# Side-Chain Requirements for a Minibinder of Ribosomal Protein uL4

The site considered here, on the large ribosomal subunit protein uL4 from Actinomycetota, poses a problem of mixed chemistry. Its helices and strands present hydrocarbon side chains alongside arginines, amides and backbone groups. A binder must cover the nonpolar surface while compensating the polar groups for any water it displaces.

Target sequence: MVHGPKPRDYSQRTPKKMIAAALRGALSDRARNGRIHAVTELVTGQTPSTKSAKAFLGTLTERKQVLVVIGRADETGAKSVRNLPGVHILAPDQLNTYDVLRADDVVFSVEALNAYIGANTQQQEVSS

Starting design, a 64-residue minibinder: QIELMKFDPGMSPGNALDHIIYLMALSNTPEKKEVIEQLKEIAEAFKNNPEVYEDAIEAIKRIQ

Predicted starting complex, target first:
Amino acid sequence: MVHGPKPRDYSQRTPKKMIAAALRGALSDRARNGRIHAVTELVTGQTPSTKSAKAFLGTLTERKQVLVVIGRADETGAKSVRNLPGVHILAPDQLNTYDVLRADDVVFSVEALNAYIGANTQQQEVSS
Amino acid sequence: QIELMKFDPGMSPGNALDHIIYLMALSNTPEKKEVIEQLKEIAEAFKNNPEVYEDAIEAIKRIQ
């Protein structure tokens, strides 16, 4: 069989659903253990503040490894947390099983959480 | 103040599982009562799908 007409695809083309299911499982596990948090914003106002963000994250968890999921437009939030030890930042479309499982807690902005959920609905193309 | 996305009973099982994650992430907010109500709707809509049903029931037990 030539590659073009009916290739044996040794890439991971079909695993998009399996990858989504694995990520869903990792997030479900973290959610069941009270390790997923949704917040409206990390820092109040338009000025980045590492001190403010550190204090706020400390109200959510005392654990060390925190995955922060925020939209790319949230520059104030990103600048506020990016230098905190143990913090890793992702956009919602960058979420992956490895980073979720490495984290002790996952903190979404509500906007980023909505984006993650909405993208999954569109990718599933519920009823078309 | 957060306006929760509504559960759609026409969701696929995978989307329903995602919605449970969404609701759990928001369970410690003032919207907790609506979170529980939506989890009950998910459980009823998917009572013949053990994976979704059991996750919804477990979520309710944890939140209550």

All structures and binding outcomes here are computational predictions, with no experiment behind them. Each candidate carries one replacement in the binder and is compared with the baseline, the best design up to that point.

## The contact face of helix 1

In our computational screen, L26N is predicted to weaken binding severely. The binder's Leu26 rests against target Ala38 and Leu113, whereas the asparagine candidate cannot be placed on the target with confidence. An amide is similar in size to leucine but needs hydrogen-bond partners, which these nonpolar side chains cannot supply, and that probably accounts for the loss.

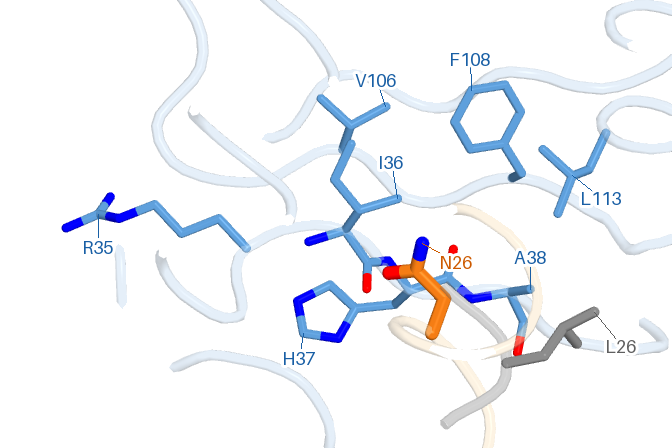
L26N laid onto the earlier design's pose, with the old side chain in gray, the new one in orange and target residues, including Ile36, Ala38 and Leu113, in blue. Only one of the repeated predictions is pictured each time, with dashes for its possible hydrogen bonds; the description keeps to bonds found in a majority of the models.

If N15S goes ahead, the baseline is expected to remain the better binder. Asn15 of the binder lies against target Gln124. Serine hydrogen-bonds to that glutamine through both backbone and side chain, and binder Ser12 adds another bond to it. These gains do not explain the decline, and they show that extra hydrogen bonds need not improve a prediction.

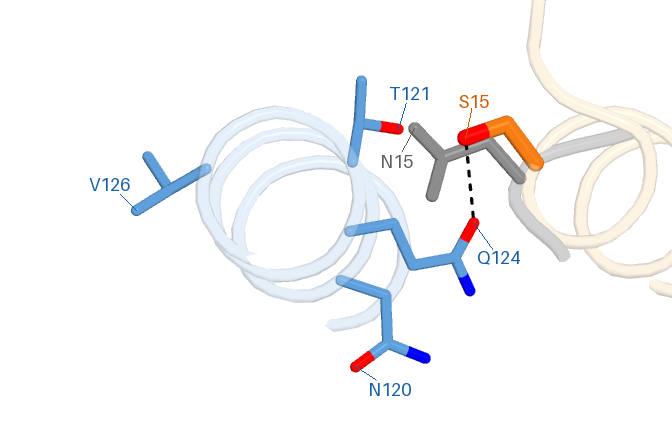
N15S with target Asn120, Thr121, Gln124 and Val126.

Per the model, I21M probably does not alter affinity appreciably. Ile21 packs against target Arg24, Leu27 and Ser28. Methionine keeps Leu27 but exchanges the others for Ala31, Leu113 and Tyr116, while binder Asp18 stops packing against target Asn120. The flexible chain seems to trade one set of contacts for an equivalent one, and isoleucine stays.

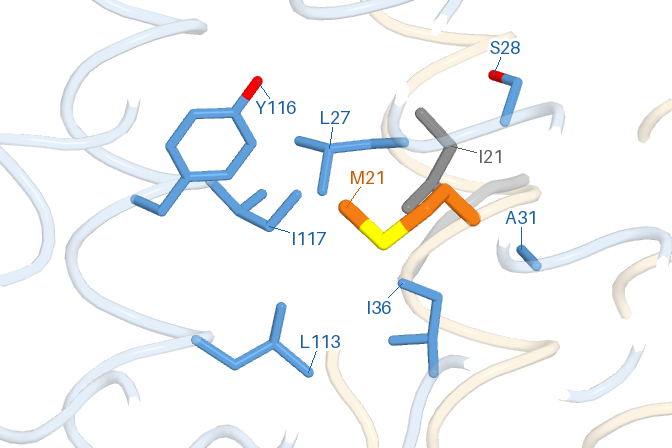
I21M with target Leu27, Ser28, Ala31, Leu113 and Tyr116.

G14P, compared with the baseline, is predicted to enhance affinity. Glycine and proline both make a backbone hydrogen bond to target Arg24, so the contacts offer no explanation. Position 14 lies near the start of helix 1, where proline is often well accommodated, and its ring may hold a flexible backbone in a suitable shape. Pro14 enters the baseline.

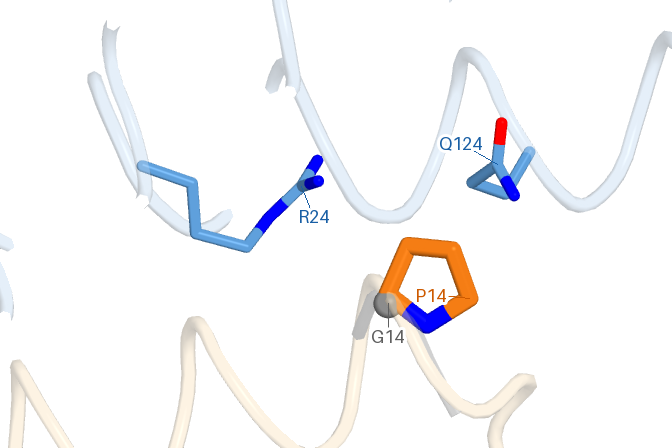
G14P with target Arg24 and Gln124.

## The N-terminal loop

In this model, M5T appears to leave the binder worse at binding the target. Met5 extends from the loop to target Asn114 and Ile117, while threonine only grazes Asn114. The shorter, more polar side chain presumably lacks the reach to cover the isoleucine.

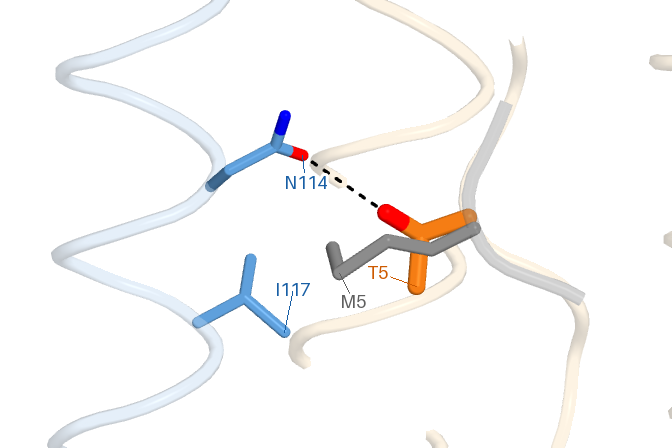
M5T with target Asn114 and Ile117.

## Helix 1 against the target's strand and helices

Our computational screen predicts that A25G greatly weakens binding. The binder's Ala25 packs against target Ile36 and forms a backbone-to-backbone hydrogen bond with Ala38, both in a strand. Glycine keeps the bond but loses the packing, and a new contact between binder Arg62 and target Gly34 does not compensate. The methyl group probably fills a small space while also stabilizing the helix.

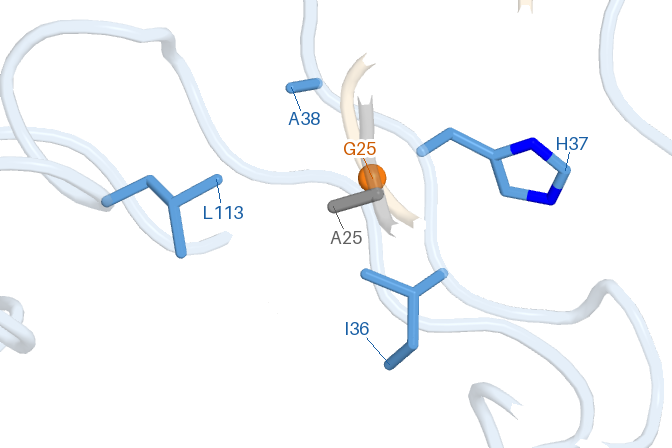
A25G with target Ile36, His37, Ala38 and Leu113.

Should I21Y go ahead, the baseline is predicted to be by far the better binder. The fit of Ile21 against target Arg24, Leu27 and Ser28 gives way to a complex with no reliable arrangement. Since methionine is tolerated here, the likely obstacle is the broad, rigid ring of tyrosine or its hydroxyl.

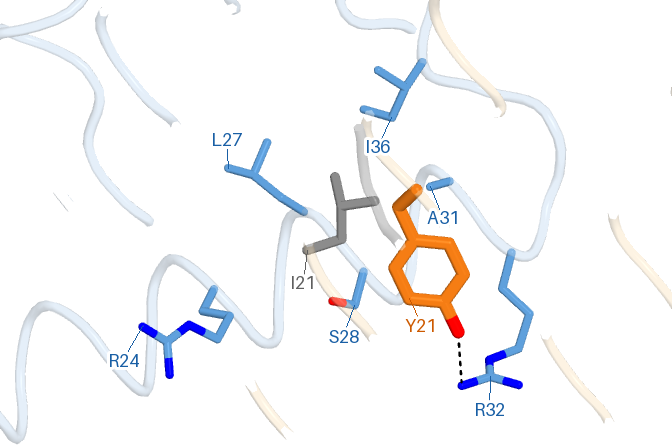
I21Y with target Arg24, Leu27, Ser28, Ala31, Arg32 and Ile36.

According to the model, L17Y probably lowers affinity. Leucine and tyrosine both lie against target Arg24, so the contacts leave the difference unexplained. Aromatic rings can stack favorably on arginine, but here the larger residue finds no additional partner, and Leu17 is retained.

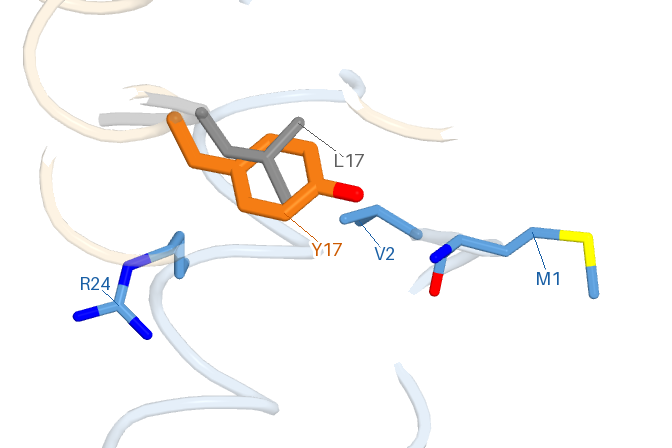
L17Y with target Met1, Val2 and Arg24.

Relative to the baseline, D18N is predicted to roughly preserve affinity. Asp18 packs against target Arg24 and Asn120, forming a salt bridge with the first and a hydrogen bond with the second. Asparagine gives up the salt bridge and Asn120, but still touches Arg24 and now packs against and hydrogen-bonds to target Tyr116. Binder Pro14 also swaps its backbone bond to Arg24 for packing. A new polar partner apparently offsets the lost charge, though with no net gain Asp18 stays.

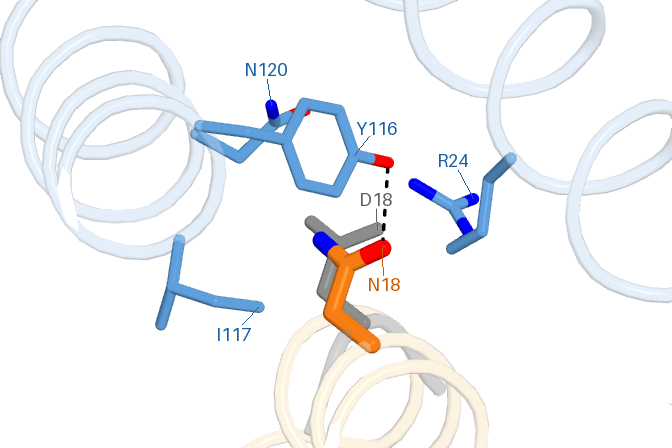
D18N with target Arg24, Tyr116, Ile117 and Asn120.

In this model, A25S appears to make the binder much worse at binding. Serine keeps neither alanine's contact with target Ile36 nor its backbone bond to Ala38, and finds no stable substitute. The binder shifts position, and its Asp55 loses a salt bridge to target Arg32. Taken with the glycine result, this suggests a close, nonpolar fit that tolerates neither removing the methyl group nor adding a hydroxyl.

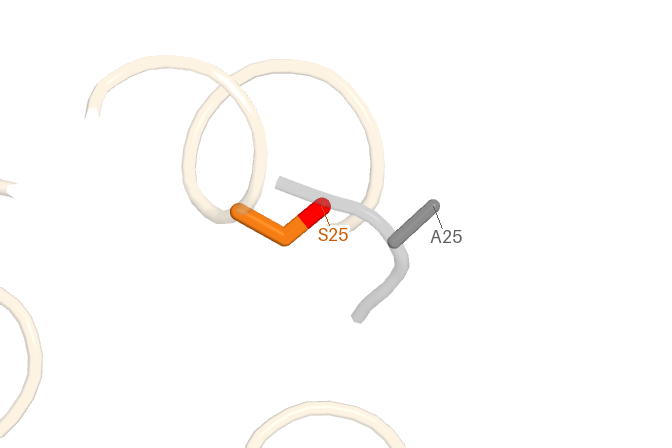
A25S with the old binder laid onto the new pose, where no target residue is near enough to draw.

In the computational screen, D18I is predicted to weaken binding sharply. Isoleucine packs against target Arg24, Ile117 and Asn120, but aspartate's salt bridge and hydrogen bond are gone, as is the backbone bond from binder Pro14 to Arg24. The tolerated asparagine also loses these interactions, so the decisive difference is probably that isoleucine can form no side-chain hydrogen bond in their place.

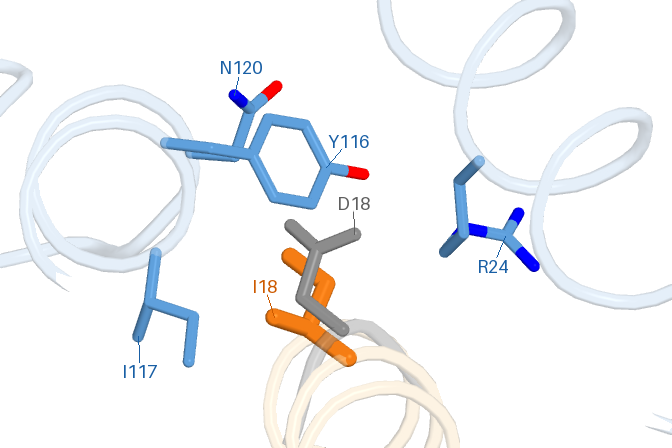
D18I with target Arg24, Tyr116, Ile117 and Asn120.

## The start of helix 1 and the preceding loop

If N15S goes ahead on the baseline that now contains Pro14, that baseline is predicted to be outperformed as a binder. Where Asn15 simply packs against target Gln124, serine hydrogen-bonds to both Gln124 and Glu125. Binder Ser12 engages Glu125 through backbone and side chain, and binder Asp18 gains a bond to Gln124.

The same replacement is unfavorable beside Gly14, where the new bonds involve only Gln124. Proline may orient this segment so that the network extends to Glu125, which would make the value of serine depend on its neighbor. Ser15 is carried forward.

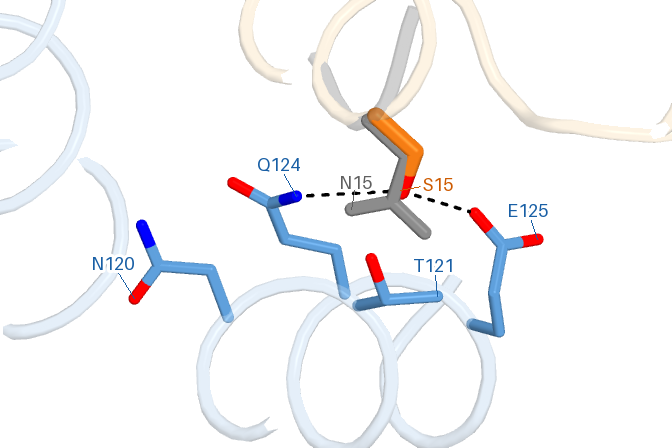
N15S in the Pro14 design, with target Asn120, Thr121, Gln124 and Glu125.

Per the model, K6P probably leaves affinity about the same. Neither lysine nor proline makes a lasting contact with the target from this loop position. Any stiffening of the loop brings no evident benefit, and Lys6 remains.

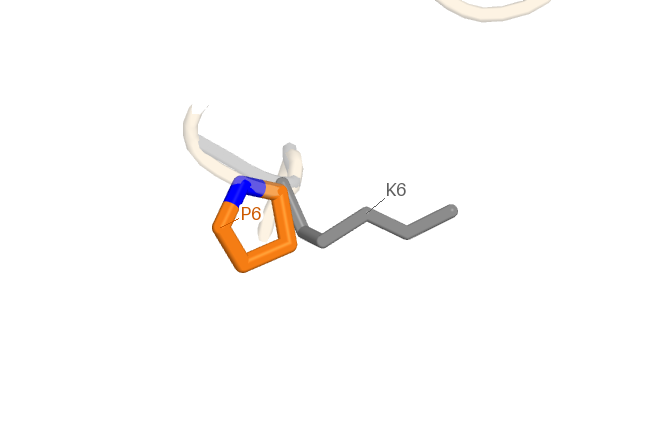
K6P, with no target residue near enough to draw.

S15A, set against the baseline, is predicted to reduce affinity. Serine's hydrogen bonds to target Gln124 and Glu125 give way to a slight touch on Gln124. The bonds from binder Ser12 to Glu125 and from binder Asp18 to Gln124 vanish too. Small size alone thus seems insufficient, and with Pro14 present the hydroxyl appears to organize the surrounding network.

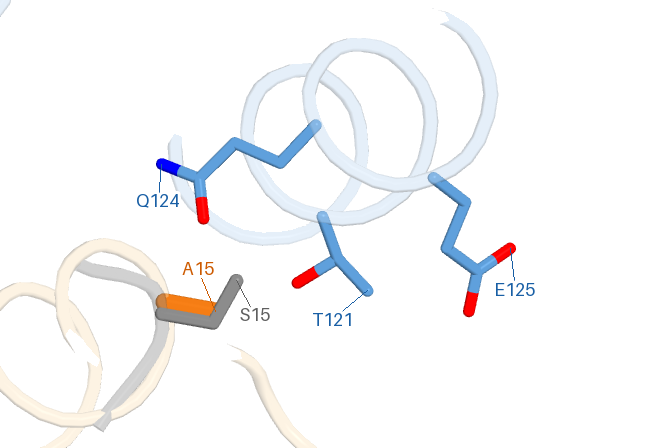
S15A with target Thr121, Gln124 and Glu125.

## Helix 3 and the strand contact

In this model, R62H appears to leave the binder no better or worse at binding. In the current baseline, Arg62 of helix 3 only brushes target Ala31, Arg32, Asn33 and Gly34, and histidine does likewise. So light a contact probably discriminates little between the two, and arginine is kept.

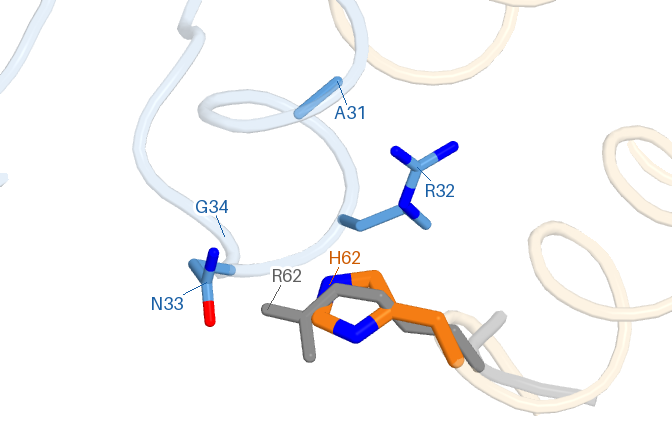
R62H with target Ala31, Arg32, Asn33 and Gly34.

In our computational screen, A25T is predicted to weaken binding drastically. Ala25 holds its backbone hydrogen bond to target Ala38 in the baseline, but the threonine candidate yields no dependable binding geometry. Branching and a hydroxyl probably obstruct the close approach that this bond requires. Threonine also shares with glycine and serine a lower helical propensity than alanine, which may contribute in all three cases.

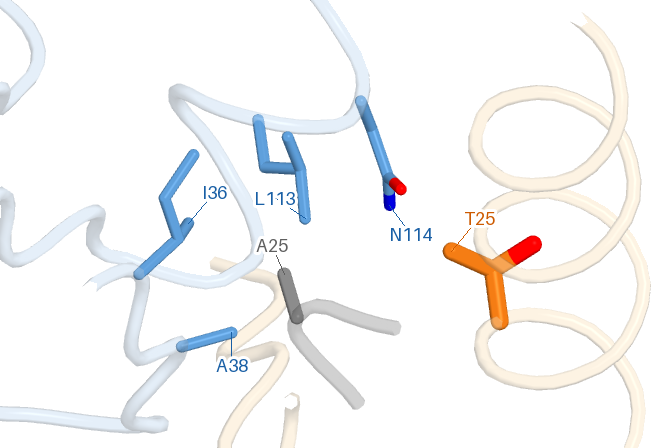
A25T laid onto the earlier design's pose, with target Ile36, Ala38, Leu113 and Asn114.

## What the site asks of a binder

The best design combines G14P and N15S. It is predicted to bind far better than the starting design, and its interface is modelled with confidence.

Best design: QIELMKFDPGMSPPSALDHIIYLMALSNTPEKKEVIEQLKEIAEAFKNNPEVYEDAIEAIKRIQ

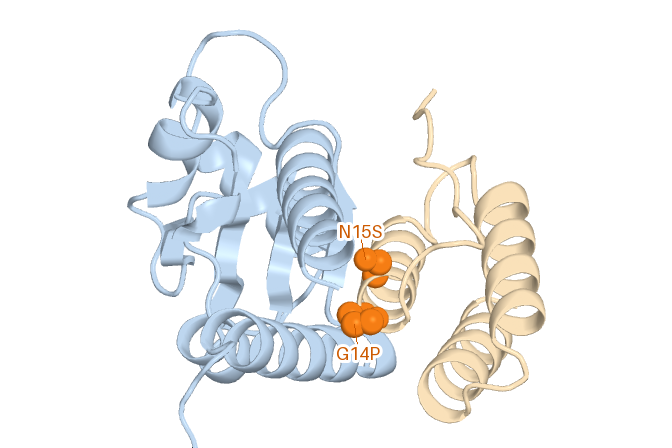
The whole final complex, with the target in pale blue, the binder in pale orange and the side chains changed by G14P and N15S as orange spheres.

The predictions favor a closely fitted, nonpolar center on binder helix 1. This means alanine at 25, with its backbone bonded to target Ala38, leucine at 26 against target Ala38 and Leu113, and isoleucine or methionine at 21 against target Leu27. Around it, they prefer leucine to tyrosine at 17 and the reach of methionine at 5 toward target Ile117. Binder Ile2, Tyr22, Met24 and Asp55 also make contacts, but their preferences are untested.

On the polar side, the predictions favor a hydrogen-bonding residue at 18 beside target Arg24, either aspartate or, as tested before Ser15 enters, asparagine. They also favor Pro14 together with Ser15, which joins binder Ser12 in engaging the target's Gln124 and Glu125 region. Positions 6 and 62 accept the one alternative tried at each.

The changes to avoid, by these predictions, are glycine, serine or threonine at 25, asparagine at 26, tyrosine at 21 or 17, isoleucine at 18 and threonine at 5. At position 15, they disfavor both alanine in place of serine and serine introduced while position 14 is still glycine.